Tuning a nanobody against lysozyme

Lysozyme is an enzyme that cuts the peptidoglycan of bacterial cell walls. The site addressed here was a mostly helical surface where exposed hydrophobic side chains lay among polar and charged ones. All structures and effects described below came from computation, and none was measured in the lab.

The target sequence was: MNIVDLIALFEGYRARAYHCSEGYPTIGYGKKLGPKGAPLDFYQLEVSERVAKFWLEEDIRELAPVANTLCPGLDGVRHGALISMVYQMGERGVKKFKKMLSALAAGDWQRAHDEALDSVWANQTPHRAQKTAIMLLTGEWPA

The starting nanobody was: QVQLQESGGGLVQPGGSLRLSCAASGTISSINAMGWYRQAPGKERELVASITSKGRTYYAESVEGRFTISRDNVKNTLYLQMNSLKPEDTAMYYCRDFNSQSWGQGTQVTVSS

Predicted starting complex, target first:
Amino acid sequence: MNIVDLIALFEGYRARAYHCSEGYPTIGYGKKLGPKGAPLDFYQLEVSERVAKFWLEEDIRELAPVANTLCPGLDGVRHGALISMVYQMGERGVKKFKKMLSALAAGDWQRAHDEALDSVWANQTPHRAQKTAIMLLTGEWPA
Amino acid sequence: QVQLQESGGGLVQPGGSLRLSCAASGTISSINAMGWYRQAPGKERELVASITSKGRTYYAESVEGRFTISRDNVKNTLYLQMNSLKPEDTAMYYCRDFNSQSWGQGTQVTVSS
């Protein structure tokens, strides 16, 4: 498993535009199309799964340096966990996890896991948060 | 160095229950996160359940609601209560200490009619 496959699993594929849980028009594997609340009628397009996955790969490539700036020197799995969080909530959102980021920098994987789960994010998306946090704890891709 | 020894495996019919134990010795600390893994023939080892020093638990989706991880810090023993067992739960079960990266030798669980 790699980070592209993991985010594709979390986001799910949709060929046509829909409103995500935050109200943004979205397509493919969670790609935002426009501002919150915009009518779906403005987005009359269809994307194949292969093209949507290519878009996801490109977006993740742009986010890898962002995740590295948040916590340099992580292994591939934990770096991937940060990429997934940045994809979901943006760099500013992840910067709010100060205790988690401090724990990651110190190699305190148990604390990083617990601090990630001590959050509004974990309450809003508990299954995604649990799988992401277990990556921080174990350094392994989720099954 | 932490030494881990699993026990409690065996042959059980579908719908049955087993309780696995993992005795820890050496420089073990009750503050370490620990977990249970399993490996079925021809498959990769997978995390089944984990518990942190603060008592936060994680379960794989395939076992959630059926398995319960716990530990006894006085006895330095990790447990896995397995209920409503299914044939797909057949595997060698291992415990792991995430701090030392130590593994046990494993205990076989076989679910068959």
């Amino acid at each position: 498993m790699n980070i592209v496959d993991l985010i594709a699993l979390f986001e799910g594929y949709r060929a046509r535009a829909y409103h995500c849980s935050e109200g943004y028009p979205t397509i493919g594997y969670g790609k935002k199309l426009g501002p919150k609340g915009a009518p779906l009628d403005f987005y009359q397009l269809e994307v194949s799964e292969r093209v949507a996955k290519f878009w996801l790969e490109e977006d993740i490539r742009e986010l890898a340096p962002v995740a590295n700036t948040l916590c340099p020197g992580l292994d591939g799995v934990r770096h991937g966990a940060l990429i997934s969080m940045v994809y979901q909530m943006g760099e500013r959102g992840v910067k709010k996890f100060k205790k988690m980021l401090s724990a990651l920098a110190a190699g305190d994987w148990q604390r990083a896991h617990d601090e990630a789960l001590d959050s509004v994010w974990a309450n809003q998306t508990p299954h995604r948060a649990q799988k992401t946090a277990i990556m921080l704890l174990t350094g392994e891709w989720p099954a | 160095q932490v030494q881990l020894q699993e026990s409690g495996g065996g042959l059980v019919q579908p719908g049955g229950s087993l309780r696995l134990s993992c005795a820890a010795s050496g420089t073990i600390s009750s503050i370490n996160a620990m977990g249970w893994y399993r490996q079925a023939p021809g498959k990769e080892r997978e995390l089944v359940a984990s518990i942190t020093s603060k008592g936060r638990t994680y379960y794989a989706e395939s076992v959630e609601g059926r398995f319960t991880i716990s530990r006894d810090n006085v006895k330095n023993t990790l447990y896995l209560q397995m209920n409503s067992l299914k044939p797909e739960d057949t595997a060698m079960y291992y415990c792991r200490d995430f701090n030392s990266q130590s593994w046990g030798q494993g205990t076989q669980v076989t679910v068959s009619s």

Residues were numbered sequentially along each chain, without an antibody numbering scheme. At the start, the nanobody's first binding loop, CDR1, made backbone hydrogen bonds to target Gln110. CDR2 lay across target His113, Asp114, Leu117, Gln130 and Ile134, while CDR3 met target Leu137, Thr138 and Glu140. Each variant was built from, and compared with, the best design so far, called the parent sequence.

The first variant, Ser50Thr/Tyr58Phe in CDR2, was predicted to leave binding about the same. Threonine's extra methyl group came with closer packing against target Leu137, which serine had only grazed. Phe58 kept tyrosine's contacts with target Gln130 and Ile134, suggesting that the hydroxyl was dispensable. Contacts elsewhere were both gained and lost, and neither change was kept.

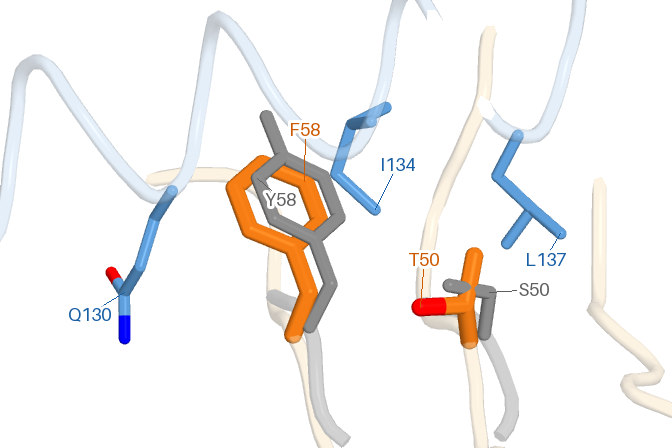
Ser50Thr/Tyr58Phe beside target Gln130, Ile134 and Leu137, with old side chains in gray, new ones in orange and target residues in blue. Dashes in these pictures mark polar contacts in a single prediction; only those that persist from model to model count as bonds in the text.

Ala33Asn/Tyr58Thr was predicted to diminish binding sharply. In the parent sequence, the small Ala33 of CDR1 fitted against target Gln110 and Leu137, and Tyr58 covered target Gln130 and Ile134. The variant could not be placed reliably on the target, so crowding at one position and a lost ring at the other were only possible causes.

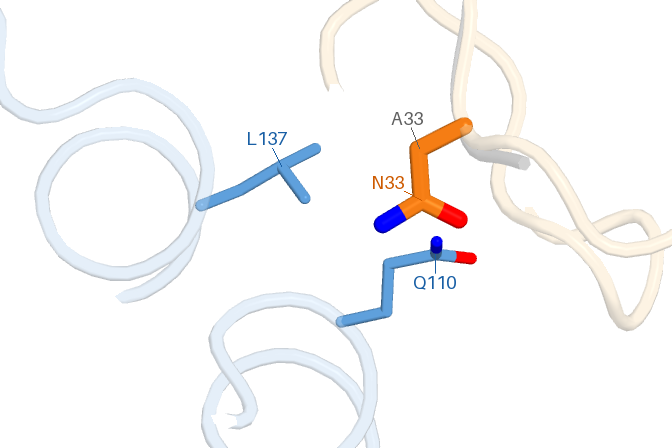
Ala33Asn, overlaid on the parent's pose, near target Gln110 and Leu137.

Tyr58Val alone also greatly diminished predicted binding. No dependable binding pose emerged, but here a single change was responsible. The short, branched valine probably could not span the surface of target Gln130 and Ile134 as a flat ring had.

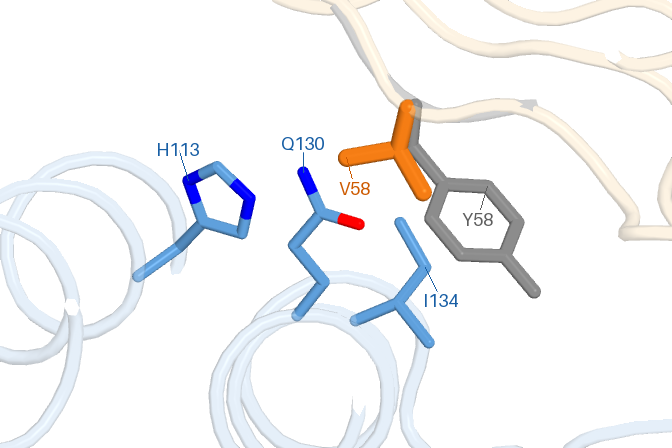
Tyr58Val, overlaid on the parent's pose, with target His113, Gln130 and Ile134.

For Ser53Asp/Tyr58Leu/Phe98Tyr, the prediction was much diminished binding. The changes put a charge where Ser53 had hydrogen-bonded to target Gln110, removed the ring at 58, and added a hydroxyl where Phe98 of CDR3 had rested on target Leu137 and Thr138. Without a trustworthy model of the complex, their roles stayed unresolved.

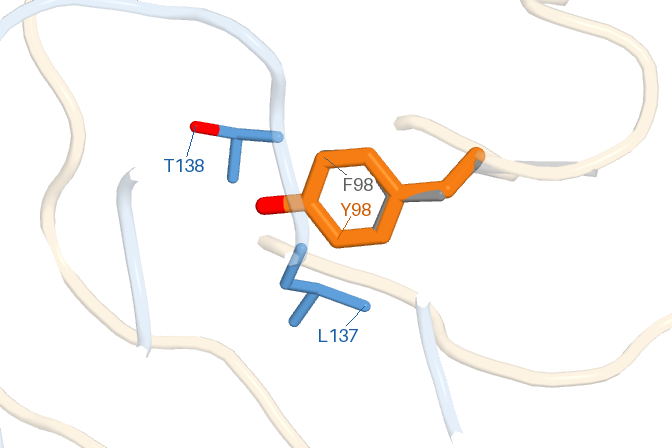
Phe98Tyr, overlaid on the parent's pose, beside target Leu137 and Thr138.

Ala33Asp/Arg56Asn was expected to diminish binding severely, and its position on the target was uncertain. Arg56 in CDR2 had lain along target His113, Asp114 and Leu117, forming a salt bridge with the aspartate. Asparagine could not supply that charge, while Asp33 would have brought a carboxylate near the hydrophobic target Leu137. Either change could have contributed.

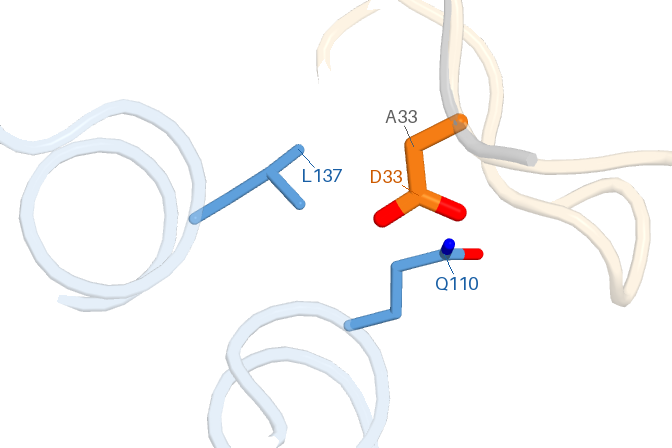
Ala33Asp, overlaid on the parent's pose, near target Gln110 and Leu137.

With Asn32Asp/Ser50Ile, modelled binding was strongly diminished. Asn32 in CDR1 had only brushed target Gln110, as Ser50 had target Ile134 and Leu137. The new charge or the extra bulk may have fitted poorly, but there was no reliable pose to check. The starting design remained the parent sequence.

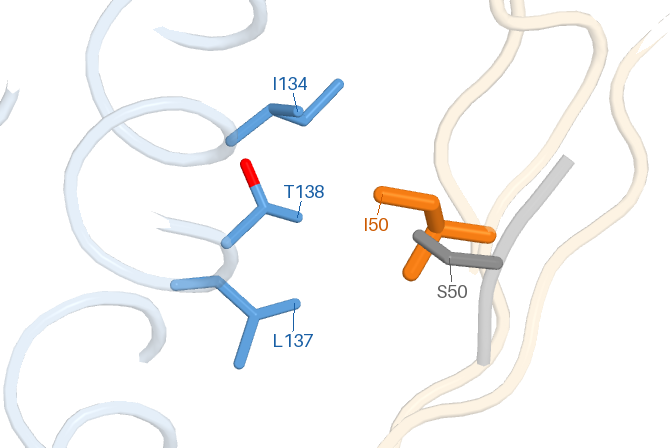
Ser50Ile with target Ile134, Leu137 and Thr138.

Lys54Arg/Arg56Phe, in CDR2, was predicted to boost binding substantially. Lys54 had simply leaned on target Asp114. Arg54 kept that contact and added salt bridges to target Glu115 and Asp118, a plausible benefit of its broad guanidinium group. Phe56 gave up the salt bridge to target Asp114 but still covered His113, Asp114 and Leu117. The two changes, whose effects were not separated, entered the parent sequence together.

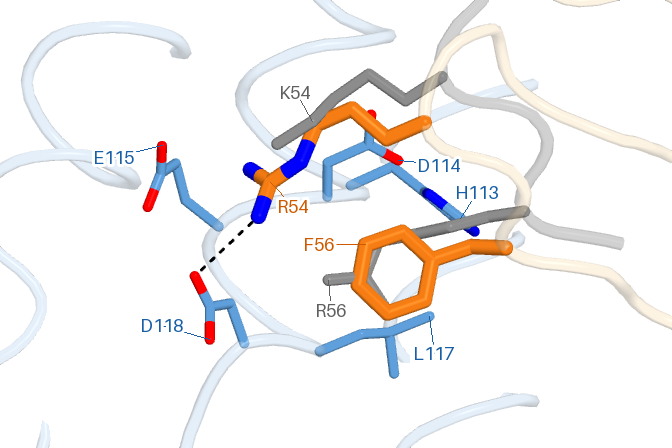
Lys54Arg/Arg56Phe with target His113, Asp114, Glu115, Leu117 and Asp118.

Phe56Asn gave a further boost to predicted binding and was carried forward. The small amide lost the ring's contact with target His113, but hydrogen-bonded to Asp114 and still touched Leu117. The nanobody's Arg54 swapped its salt bridge with target Asp118 for one with Asp114 and came near the like-charged target Arg111. The new polar contacts apparently outweighed the costs. In hindsight, this made Ala33Asp the likelier problem in Ala33Asp/Arg56Asn.

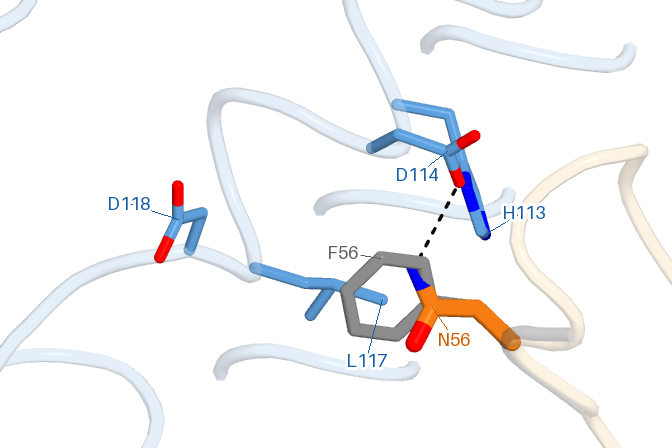
Phe56Asn with target His113, Asp114, Leu117 and Asp118.

Ser29Phe/Ile31Glu/Asn56Phe was predicted to boost binding too, and became the parent sequence. The restored ring packed against target Asp114 and Leu117, while Arg54 returned from its bridge with target Asp114 to Asp118 and left the vicinity of Arg111. Since Phe56 had just fared worse than asparagine, the gain probably came from the pair of CDR1 changes. Their contacts did not explain it: position 29 had no lasting partner before or after, and Glu31 made the same backbone hydrogen bond to target Gln110 as isoleucine had.

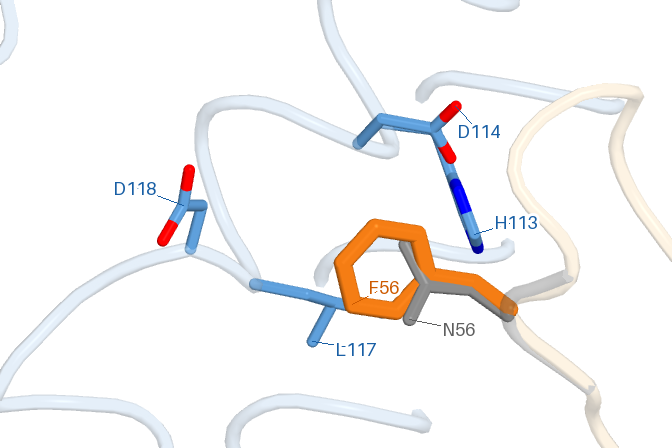
Asn56Phe with target His113, Asp114, Leu117 and Asp118.

Arg54Leu/Asn99His diminished computed binding by a wide margin. Leucine still touched target Asp114 but could not form the salt bridges to Glu115 and Asp118. In CDR3, His99 lost only a glancing contact with target Gln110, so the missing charge seemed the likelier cause, although it was not tested alone.

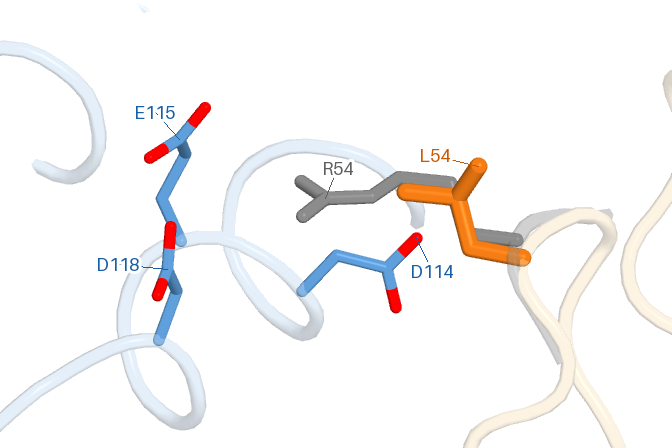
Arg54Leu facing target Asp114, Glu115 and Asp118.

Ser50Tyr was predicted to diminish binding. Unlike serine, tyrosine hydrogen-bonded to target His113 and packed against His113, Ile134 and Leu137. However, the nanobody's Thr52, Leu47 and Ala33 lost their respective contacts with those same residues. The large ring seemed to win its place by displacing its neighbors.

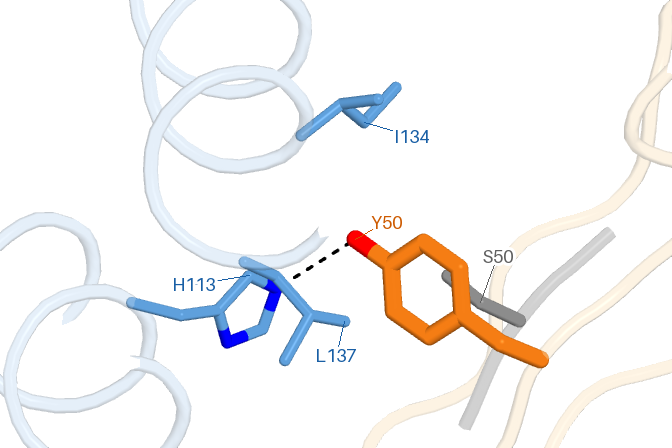
Ser50Tyr among target His113, Ile134 and Leu137.

The next variant, Glu31Ile/Arg54Lys/Phe56Leu, was also expected to diminish binding. Ile31 preserved the backbone bond to target Gln110, and Leu56 touched target His113 and Asp114 instead of Asp114 and Leu117. Lys54 hardly reached target Asp114 and made neither of arginine's salt bridges, suggesting that positive charge alone was insufficient there, though the other changes may have shared in the loss.

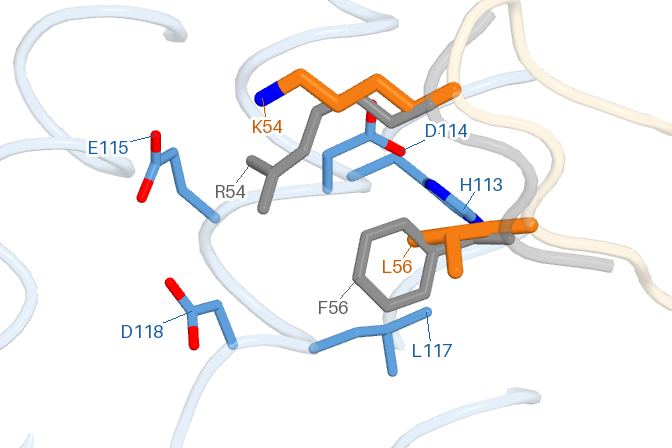
Arg54Lys/Phe56Leu with target His113, Asp114, Glu115, Leu117 and Asp118.

Tyr58His left predicted binding greatly diminished. In this parent sequence, Tyr58 lay against target Lys131 and Ile134. Histidine kept Ile134 but traded Lys131 for Gln130 and His113, hydrogen-bonding to the latter. Meanwhile, the nanobody's Thr52 lost its hydrogen bond and packing with target Asp114, and Arg54 lost its bridge to target Glu115. The smaller, more polar ring may have shifted how CDR2 sat.

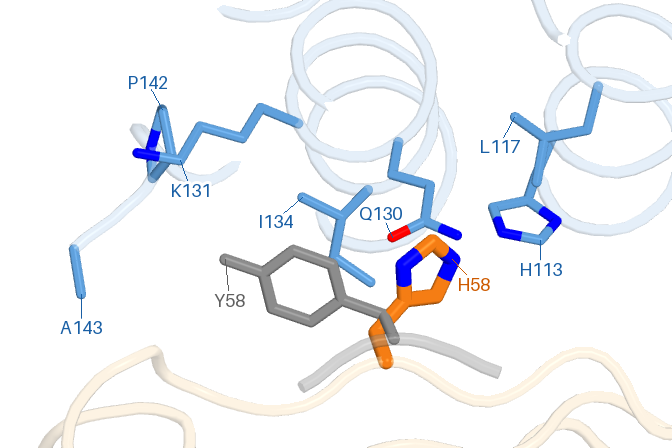
Tyr58His with target residues including His113, Gln130, Lys131 and Ile134.

Ile28Asn/Ser100Thr made no appreciable difference to modelled binding and was not kept. These positions, in CDR1 and CDR3, had no persistent contact with the target before or after the changes.

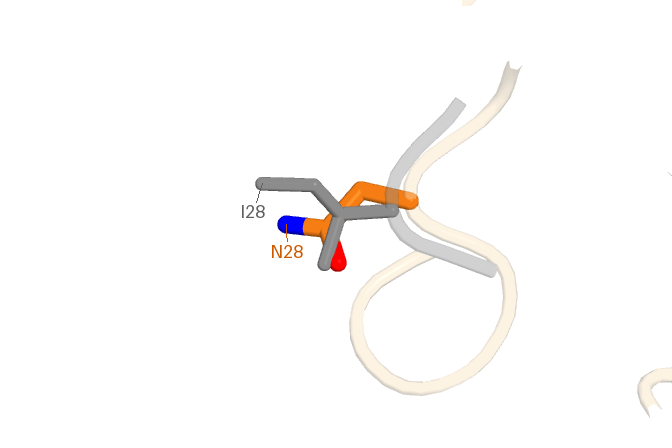
Ile28Asn, with no target residue close enough to be drawn.

Thr52Ser/Phe56Ile/Gln101Glu was predicted to diminish binding heavily. Thr52 had nestled against target Gln110, His113 and Asp114 and hydrogen-bonded to the aspartate, whereas serine only skimmed the last two. Ile56 retained just target Leu117, and position 101 in CDR3 stayed out of steady contact. The nanobody's Glu31 and Ser53 also lost their hydrogen bonds to target Gln110, although Asn99 gained one. Thinner packing in CDR2 may have loosened the neighboring contacts.

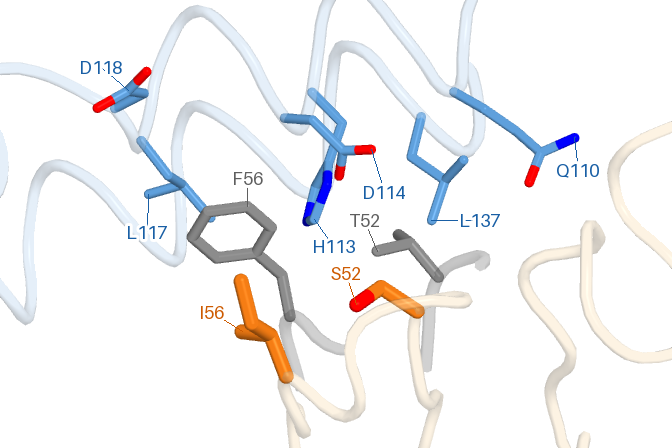
Thr52Ser/Phe56Ile with target residues including Gln110, His113, Asp114 and Leu117.

Under Arg96Tyr/Asn99Ser, in CDR3, expected binding was steeply diminished, and no convincing pose was found. Arg96 had formed a salt bridge with target Glu140, which neutral tyrosine could not replace. That was the more plausible cause, since Asn99 had scarcely met target Gln110.

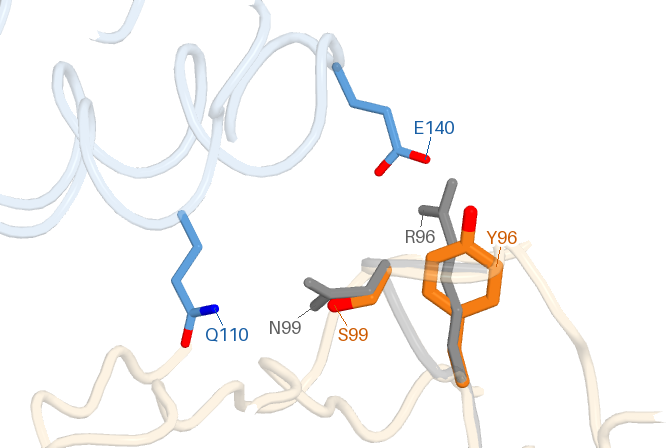
Arg96Tyr/Asn99Ser, overlaid on the parent's pose, with target Gln110 and Glu140.

Arg54Gln/Phe56Tyr/Tyr58Ala was predicted to diminish binding drastically. It removed the charge that had paired with target Glu115 and Asp118, added a hydroxyl to the ring on target Asp114 and Leu117, and deleted the ring on target Lys131 and Ile134. The complex could not be modelled with confidence, and no single change could be blamed.

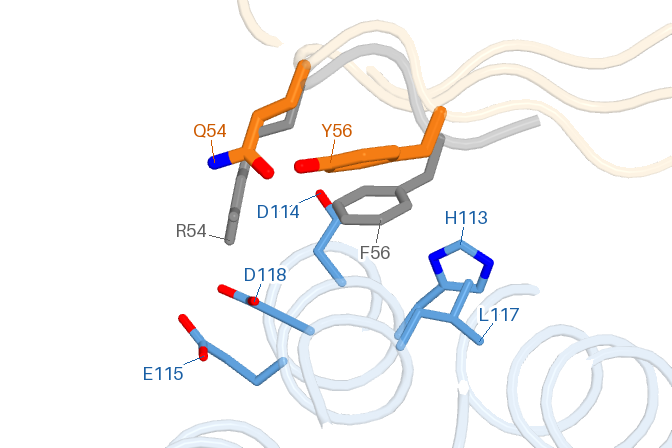
Arg54Gln/Phe56Tyr, overlaid on the parent's pose, with target His113, Asp114, Glu115, Leu117 and Asp118.

The best design overall carried Ser29Phe/Ile31Glu/Lys54Arg/Arg56Phe. Together these changes were predicted to boost binding greatly over the start, with a confidently modelled interface.

Its sequence was: QVQLQESGGGLVQPGGSLRLSCAASGTIFSENAMGWYRQAPGKERELVASITSRGFTYYAESVEGRFTISRDNVKNTLYLQMNSLKPEDTAMYYCRDFNSQSWGQGTQVTVSS

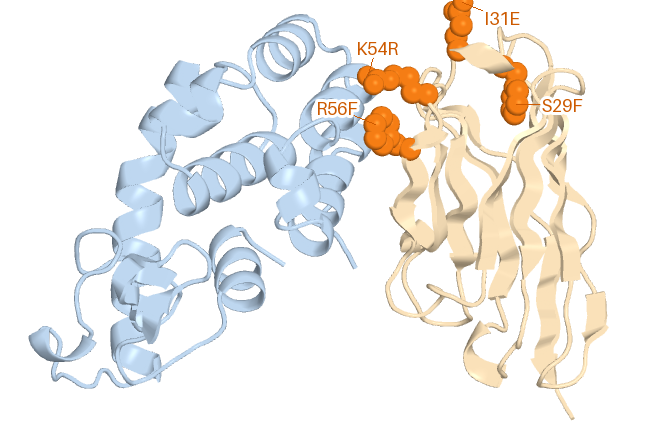
The final complex, with the target in pale blue, the nanobody in pale orange and the side chains that differ from the start as orange spheres.

The predictions favored a binder that met this target's acidic residues with arginine: Arg54 for target Glu115 and Asp118, and Arg96 for target Glu140. They favored a six-membered aromatic ring at 58 over target Ile134, with tyrosine retained and phenylalanine apparently tolerated. Position 56 was more flexible, accepting either a ring on target Asp114 and Leu117 or an asparagine that hydrogen-bonded to Asp114. Phe29 and Glu31 were favored as a pair, for reasons the contacts left unclear.

Around these positions, the preferred design held target Gln110 through Ser53 and the backbone of residue 31, Asp114 through Thr52, and Leu137 through Ala33 and Phe98. Framework residues that were never varied also took part, with Tyr37 on target Glu140, Leu47 on target Ile134, and Glu61 on target His127 and Lys131. The predictions argued against bulk at 50 and against aliphatic, small or polar replacements for the ring at 58. On evidence from combined changes only, they also disfavored larger polar residues at 33, trimming Thr52 and replacing either arginine.